The target is a DUF501 domain-containing protein from Mesoaciditogaceae.

Target sequence: MIELEDLSVVSIQLNRIPKNVSEVVRRCSFGFPVVIRSFPILDGKPFPTLYWLTCPFMRSEISKIESNGGIKRYEEILSNSKELLDLQIEAHLKANEKIKSFVDENVKDLFKGGMGGIKDFRHVKCLHMHVAYHLGGIKNPVGESVLSEIKMECEDGICGKGG

Starting binder sequence: GLSPEQRAEAIALLREVFAKFQRPYNERRKRGSRRENIYSMMKPVLVAYVLDAVEKERDAEAWQLISKNGPRFGDPDLDRIREAVRQ

All structures and binding effects described here are computed predictions, and none has been measured.

## Candidate 1: Tyr49 and Lys68

The binder receives asparagine in place of Tyr49 in helix 2 and phenylalanine in place of Lys68 in helix 3. Tyr49 lies against the target's Leu7, Ile17 and Pro18 and hydrogen-bonds to the Pro18 backbone, while Lys68 forms a salt bridge with target Glu3.

Predicted affinity is far lower, and the starting design remains the baseline. No reliable complex emerges. A small polar residue probably covers this nonpolar patch poorly, but the two replacements cannot be judged separately.

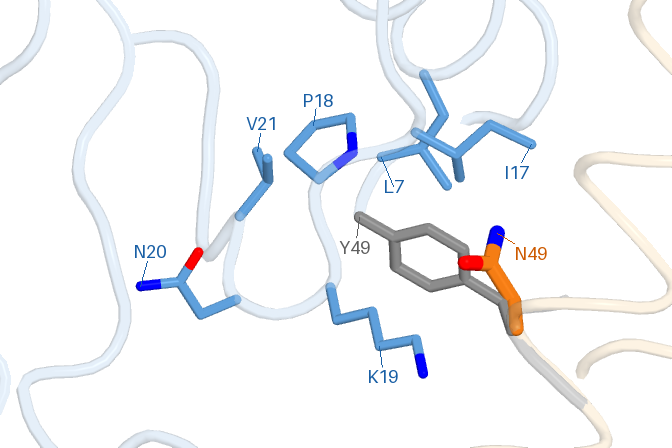
Asparagine (orange) in place of Tyr49 (gray), overlaid on the baseline pose near target Leu7, Ile17 and Pro18 (blue). Here and below, any dashes link polar atoms that lie close in one sampled model; the description keeps to bonds found in a majority of the models.

## Candidate 2: Met42 and Leu65

This candidate has tryptophan in place of Met42 in helix 2 and proline in place of Leu65 in helix 3. Met42 rests against the target's Leu4 and Glu5, and Leu65 against its Met1.

The pair ranks far lower and is dropped. The binder's placement becomes uncertain. Tryptophan may be too bulky, proline may disrupt helix 3, or both.

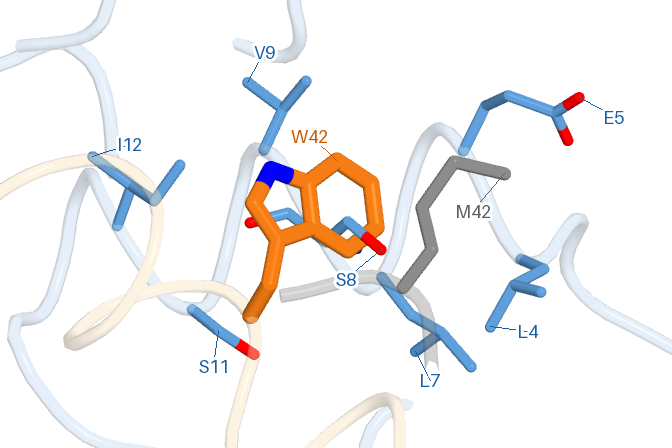
Tryptophan in place of Met42, overlaid on the baseline pose near target Leu4, Glu5 and Ser8.

## Candidate 3: Arg29

Helix 1 takes lysine in place of Arg29, which hydrogen-bonds to the target's Asn15.

Predicted affinity is essentially unchanged, and the baseline stays. Lysine only grazes Asn15, and binder Tyr49 loses its packing against target Pro18. However, binder Tyr25 now bonds to Asn15, and binder Glu36 reaches target Ile12 and Gly162, so the gains may offset the losses.

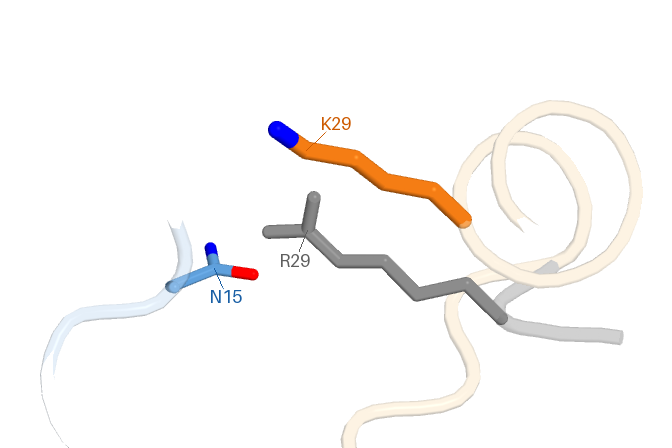
Lysine in place of Arg29 near target Asn15, with the baseline overlaid on the new pose.

## Candidate 4: Asn69 and Phe73

Helix 3 carries phenylalanine in place of Asn69 and tryptophan in place of Phe73. Both original residues touch the target's Leu4.

The candidate is a much poorer predicted binder and is set aside. Phe69 meets target Met1 and Leu4, but Trp73 hardly reaches Leu4, and binder Arg72 loses its salt bridge with target Glu5. The larger rings may shift the helix, though either could be responsible.

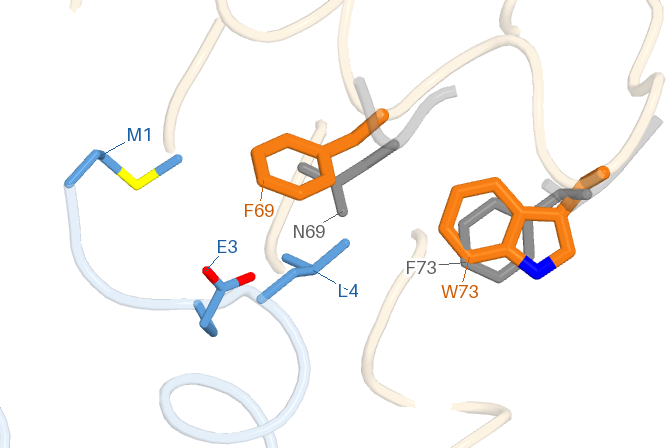
Phenylalanine in place of Asn69 and tryptophan in place of Phe73, near target Met1, Glu3 and Leu4.

## Candidate 5: Lys30

The replacement is proline in place of Lys30, a helix 1 residue with no consistent target contact.

It is predicted to be harmless but brings no gain, so lysine stays. Proline makes no lasting contact either, which suggests that this pose asks little of the position.

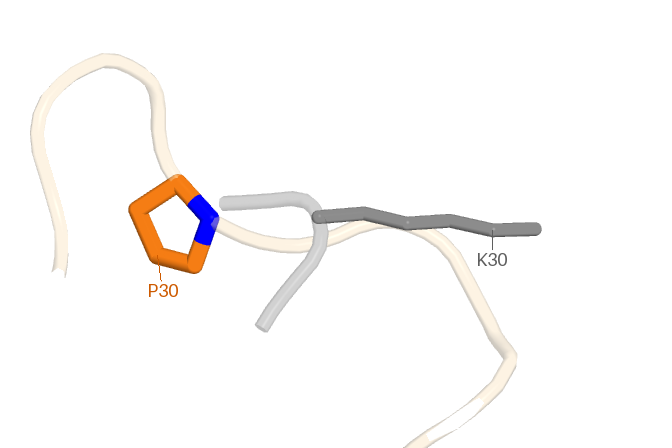
Proline in place of Lys30, with the baseline overlaid on the new pose and no target residue close enough to show.

## Candidate 6: Val45

Here helix 2 has tyrosine in place of Val45, which nestles among the target's Leu4, Leu7 and Ile17.

This design is expected to be a much weaker binder, and valine is retained. No dependable binding arrangement is found. A space that suits compact valine probably cannot hold an aromatic ring without pushing the helix away.

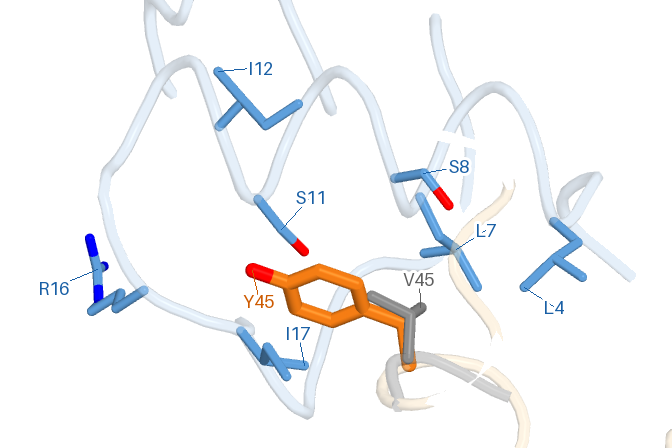
Tyrosine in place of Val45, overlaid on the baseline pose near target Leu4, Leu7 and Ile17.

## Candidate 7: Arg29 and Arg58

The binder takes histidine in place of Arg29, the partner of target Asn15, and serine in place of Arg58, a loop residue with no regular target contact.

The candidate ranks about level with the baseline and is not adopted. His29 gives up the hydrogen bond and only brushes target Gly162, while Ser58 stays clear. Binder Arg34 gains contact with target Gly160, and binder Ile38 gains a backbone hydrogen bond to target Ser8. Again, the bond from Arg29 appears dispensable.

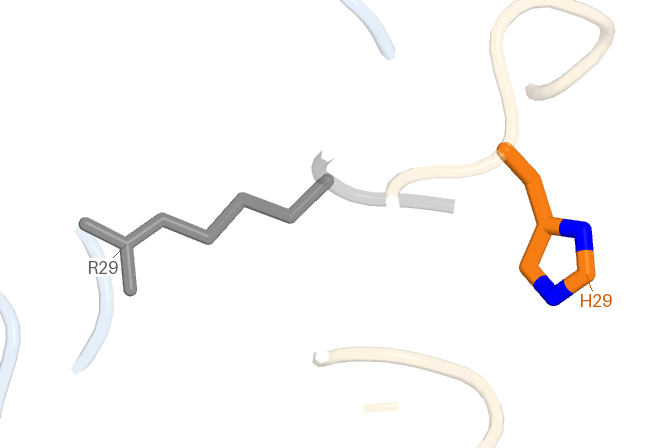
Histidine in place of Arg29, with the baseline overlaid on the new pose and no target residue close enough to show.

## Candidate 8: Pro44 and Tyr49

Helix 2 receives alanine in place of Pro44 and methionine in place of Tyr49. Pro44 just skims the target's Ile17, whereas Tyr49 covers its Leu7, Ile17 and Pro18.

Predicted affinity holds about steady, and the baseline stands. Ala44 skims Ile17 as proline does. Met49 lies against target Leu4 and Leu7, without the hydrogen bond to Pro18. Binder Val45 gains contact with target Ser8, while binder Lys56 loses its salt bridge with target Asp43. Nonpolar bulk at position 49 seems to matter more than tyrosine's hydroxyl.

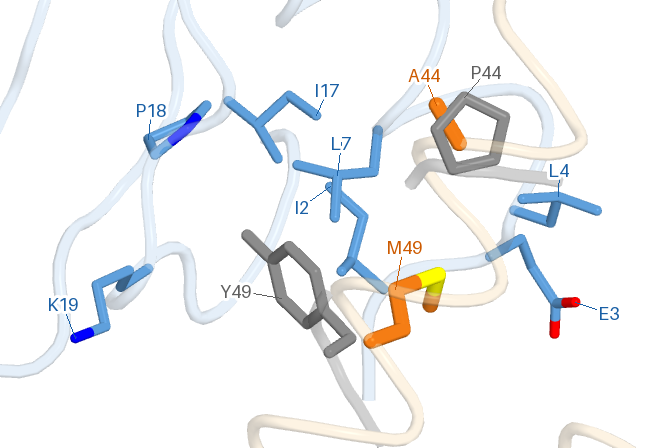
Methionine in place of Tyr49 and alanine in place of Pro44, near target Leu4, Leu7, Ile17 and Pro18.

## Candidate 9: Pro44 and Tyr49 again

Alanine in place of Pro44, at the edge of target Ile17, now accompanies glutamate in place of Tyr49, on the patch formed by target Leu7, Ile17 and Pro18.

This combination ranks far lower and is discarded. The complex has no trustworthy pose. Since the candidate differs from the previous one only at position 49, the loss points to glutamate. Burying a charge against nonpolar side chains is likely to be costly.

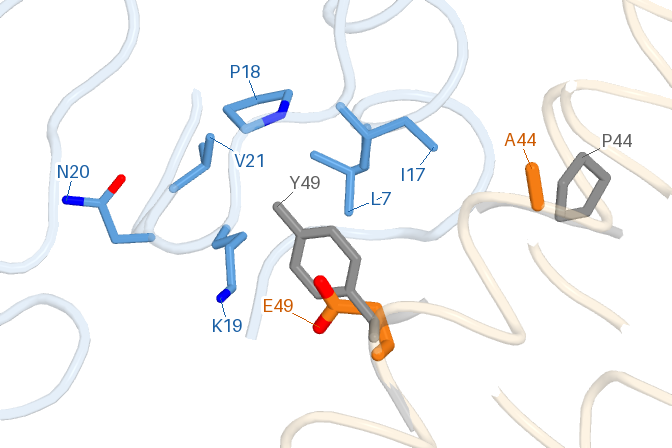
Glutamate in place of Tyr49 and alanine in place of Pro44, near target Leu7, Ile17 and Pro18.

## Candidate 10: Lys68 and Asn69

Helix 3 has glutamate in place of Lys68, which pairs with the target's Glu3, and histidine in place of Asn69, which touches its Leu4.

The result is a better predicted binder, and it becomes the baseline with both replacements. Glu68 makes no stable target contact, so the salt bridge is gone. His69 spans target Met1 and Leu4, and binder Tyr49 also reaches Met1. Fuller coverage of Met1 may explain the gain, but neither replacement is tested alone.

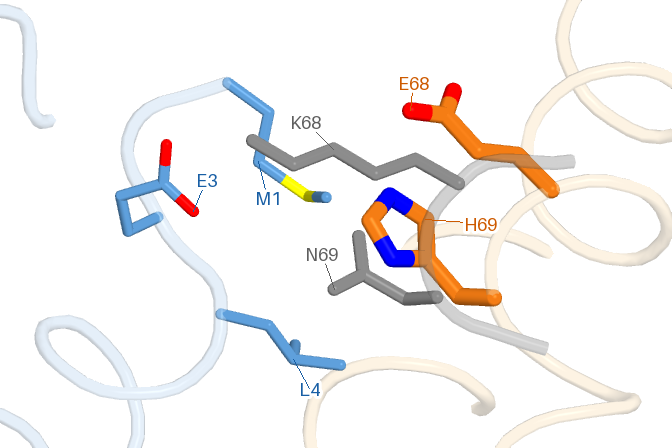
Histidine in place of Asn69 and glutamate in place of Lys68, near target Met1, Glu3 and Leu4.

## Candidate 11: Trp63

The next replacement is phenylalanine in place of Trp63, a helix 3 residue with no persistent target contact.

Predicted affinity is higher, and Phe63 joins the baseline. It also stays off the target. Elsewhere, binder Lys30 and Gly32 form backbone-to-backbone hydrogen bonds with target Gly163 and Gly162, respectively. Binder Arg34 meets target Phe32, while binder Met41 leaves target Ile17. The smaller ring may let the binder's helices settle differently, although the contacts do not show how.

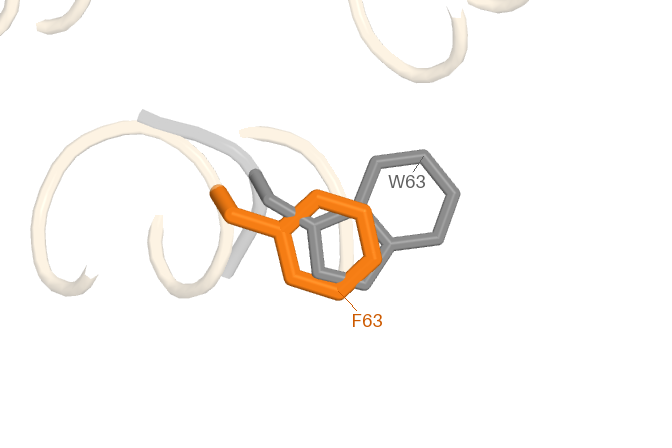
Phenylalanine in place of Trp63, with no target residue close enough to show.

## Candidate 12: Phe18

Helix 1 carries valine in place of Phe18, whose ring rests on the target's Ile17.

The replacement is predicted to be very harmful and is not kept. Valine makes no lasting target contact, probably because it is too short. Binder Tyr25 trades target Ile12 for hydrogen bonds to the backbone of target Asn15 and Arg16, and the bonds to target Gly162 and Gly163 disappear. The ring may therefore help position helix 1 as well as cover Ile17.

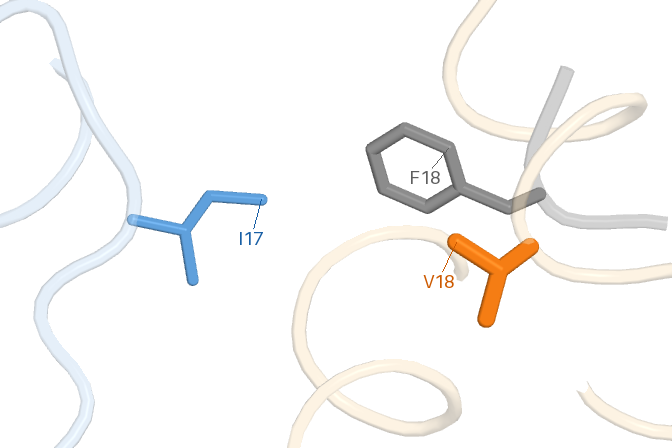
Valine in place of Phe18, near target Ile17.

## Candidate 13: Ala48 and His69

This candidate combines serine in place of Ala48 in helix 2 with phenylalanine in place of His69 in helix 3. Ala48 touches the target's Ile17, and His69 its Met1 and Leu4.

It is expected to be a much weaker binder, so the baseline is unchanged. Ser48 keeps Ile17 and adds a hydrogen bond to target Lys19, while Phe69 retains only Met1. The backbone bonds to target Gly162 and Gly163 are lost, as is binder Arg34's contact with target Phe32. The pose may shift, but this pair alone cannot show which replacement is responsible.

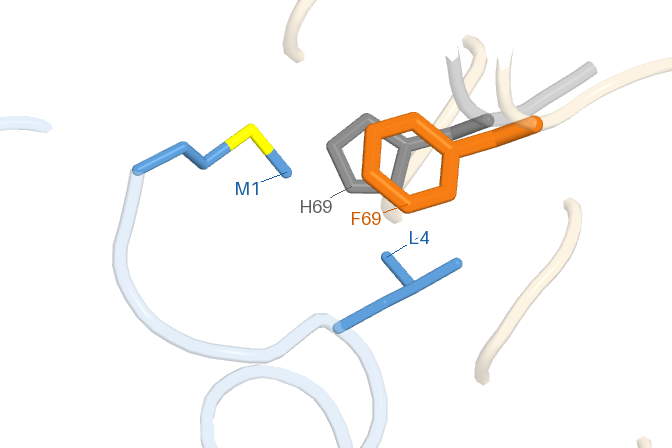
Phenylalanine in place of His69, near target Met1 and Leu4.

## Candidate 14: His69

Phenylalanine in place of His69, beside the target's Met1 and Leu4, is now the only replacement.

Predicted affinity is again far lower, and histidine stays. Phe69 touches both target residues, so local contacts do not explain the drop. Farther away, binder Lys30 and Arg34 lose hydrogen bonds to target Gly163 and Gly157, respectively. Histidine's smaller, more polar ring may suit this site better. Phenylalanine alone could account for the previous result, leaving the effect of Ser48 unknown.

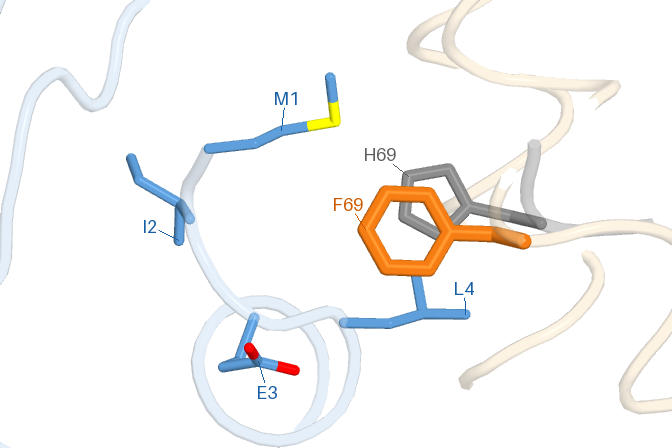
Phenylalanine in place of His69 as a single replacement, near target Met1, Glu3 and Leu4.

## Candidate 15: Lys30 again

Helix 1 again takes proline in place of Lys30. In the current baseline, the backbone of Lys30 hydrogen-bonds to that of target Gly163.

This time the candidate ranks far lower and is dropped. Pro30 has no regular target contact, binder Arg34 loses its bonds to the backbone of target Gly157 and Cys159, and binder Tyr25 leaves target Ile12. Proline lacks an amide hydrogen and restricts the backbone, which probably matters now that this segment engages the target. A replacement tolerated in one design need not be tolerated in its descendants.

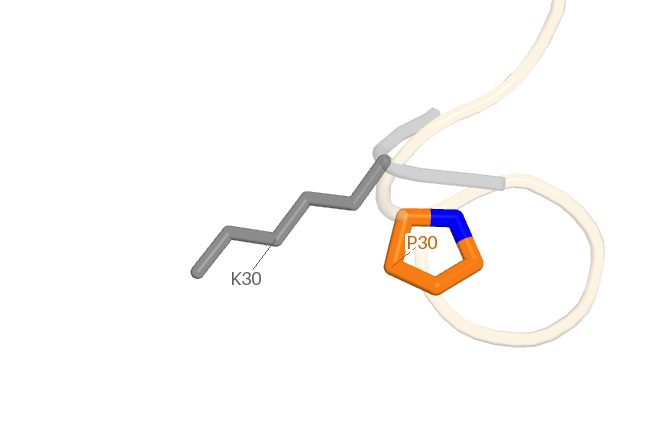
Proline in place of Lys30, with the current baseline overlaid on the new pose and no target residue close enough to show.

## Candidate 16: Arg72

Helix 3 receives asparagine in place of Arg72, which forms a salt bridge with the target's Glu5.

The design is a far poorer predicted binder, and arginine is retained. Asn72 makes no consistent target contact, and the backbone bonds to target Gly162 and Gly163 also vanish. Short, neutral asparagine cannot reproduce a charge pair that likely helps anchor helix 3.

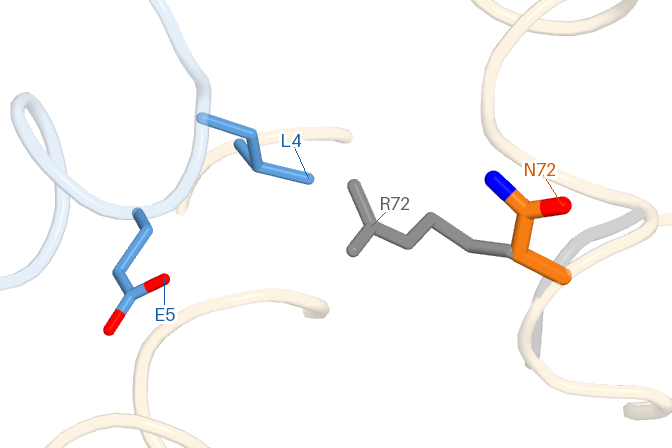
Asparagine in place of Arg72, near target Leu4 and Glu5.

## Candidate 17: Met42

Helix 2 has proline in place of Met42, which lies against the target's Leu4 and Glu5.

Predicted affinity is much lower, and the baseline stays. No credible pose is obtained. Proline removes methionine's long nonpolar side chain and probably distorts the main binding helix, just ahead of the existing Pro44.

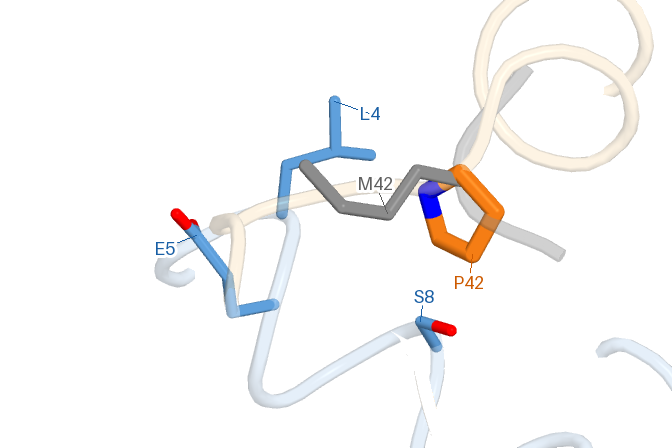
Proline in place of Met42, overlaid on the baseline pose near target Leu4, Glu5 and Ser8.

## The resulting design

The best design is candidate 11, with phenylalanine in place of Trp63, glutamate in place of Lys68 and histidine in place of Asn69. It ranks far higher than the starting design, and its interface is predicted with confidence.

Final binder sequence: GLSPEQRAEAIALLREVFAKFQRPYNERRKRGSRRENIYSMMKPVLVAYVLDAVEKERDAEAFQLISEHGPRFGDPDLDRIREAVRQ

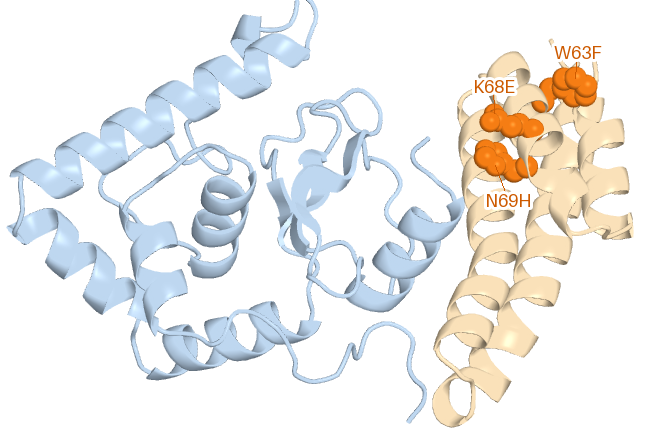
The final complex, with the target in pale blue, the binder in pale orange and the replaced side chains as orange spheres.

## What the target asks of a binder

The predictions favor close nonpolar coverage of the target's Met1, Leu4, Leu7, Ile12, Ile17 and Pro18. Binder helix 2 supplies much of it through Met41, Met42, Val45, Leu46, Ala48 and Tyr49. Position 45 suits a compact side chain such as valine, and position 49 a large, mostly nonpolar one such as tyrosine or methionine. In the flanking helices, the predictions favor phenylalanine at 18 against target Ile17, histidine at 69 against target Met1 and Leu4, and phenylalanine over tryptophan at 63, away from the interface.

Polar contacts differ in value. Binder Arg72 is worth keeping opposite target Glu5, as are the hydrogen bonds from binder Lys30, Gly32 and Arg34 to the target's backbone between Asp156 and Gly163. The original contacts of binder Arg29 and Lys68 appear expendable.

The predictions argue against a bulky ring at binder position 45, glutamate at 49, a short side chain at 18, phenylalanine at 69 and loss of the arginine at 72. They also disfavor proline at 42, and at 30 once that backbone bonds to the target.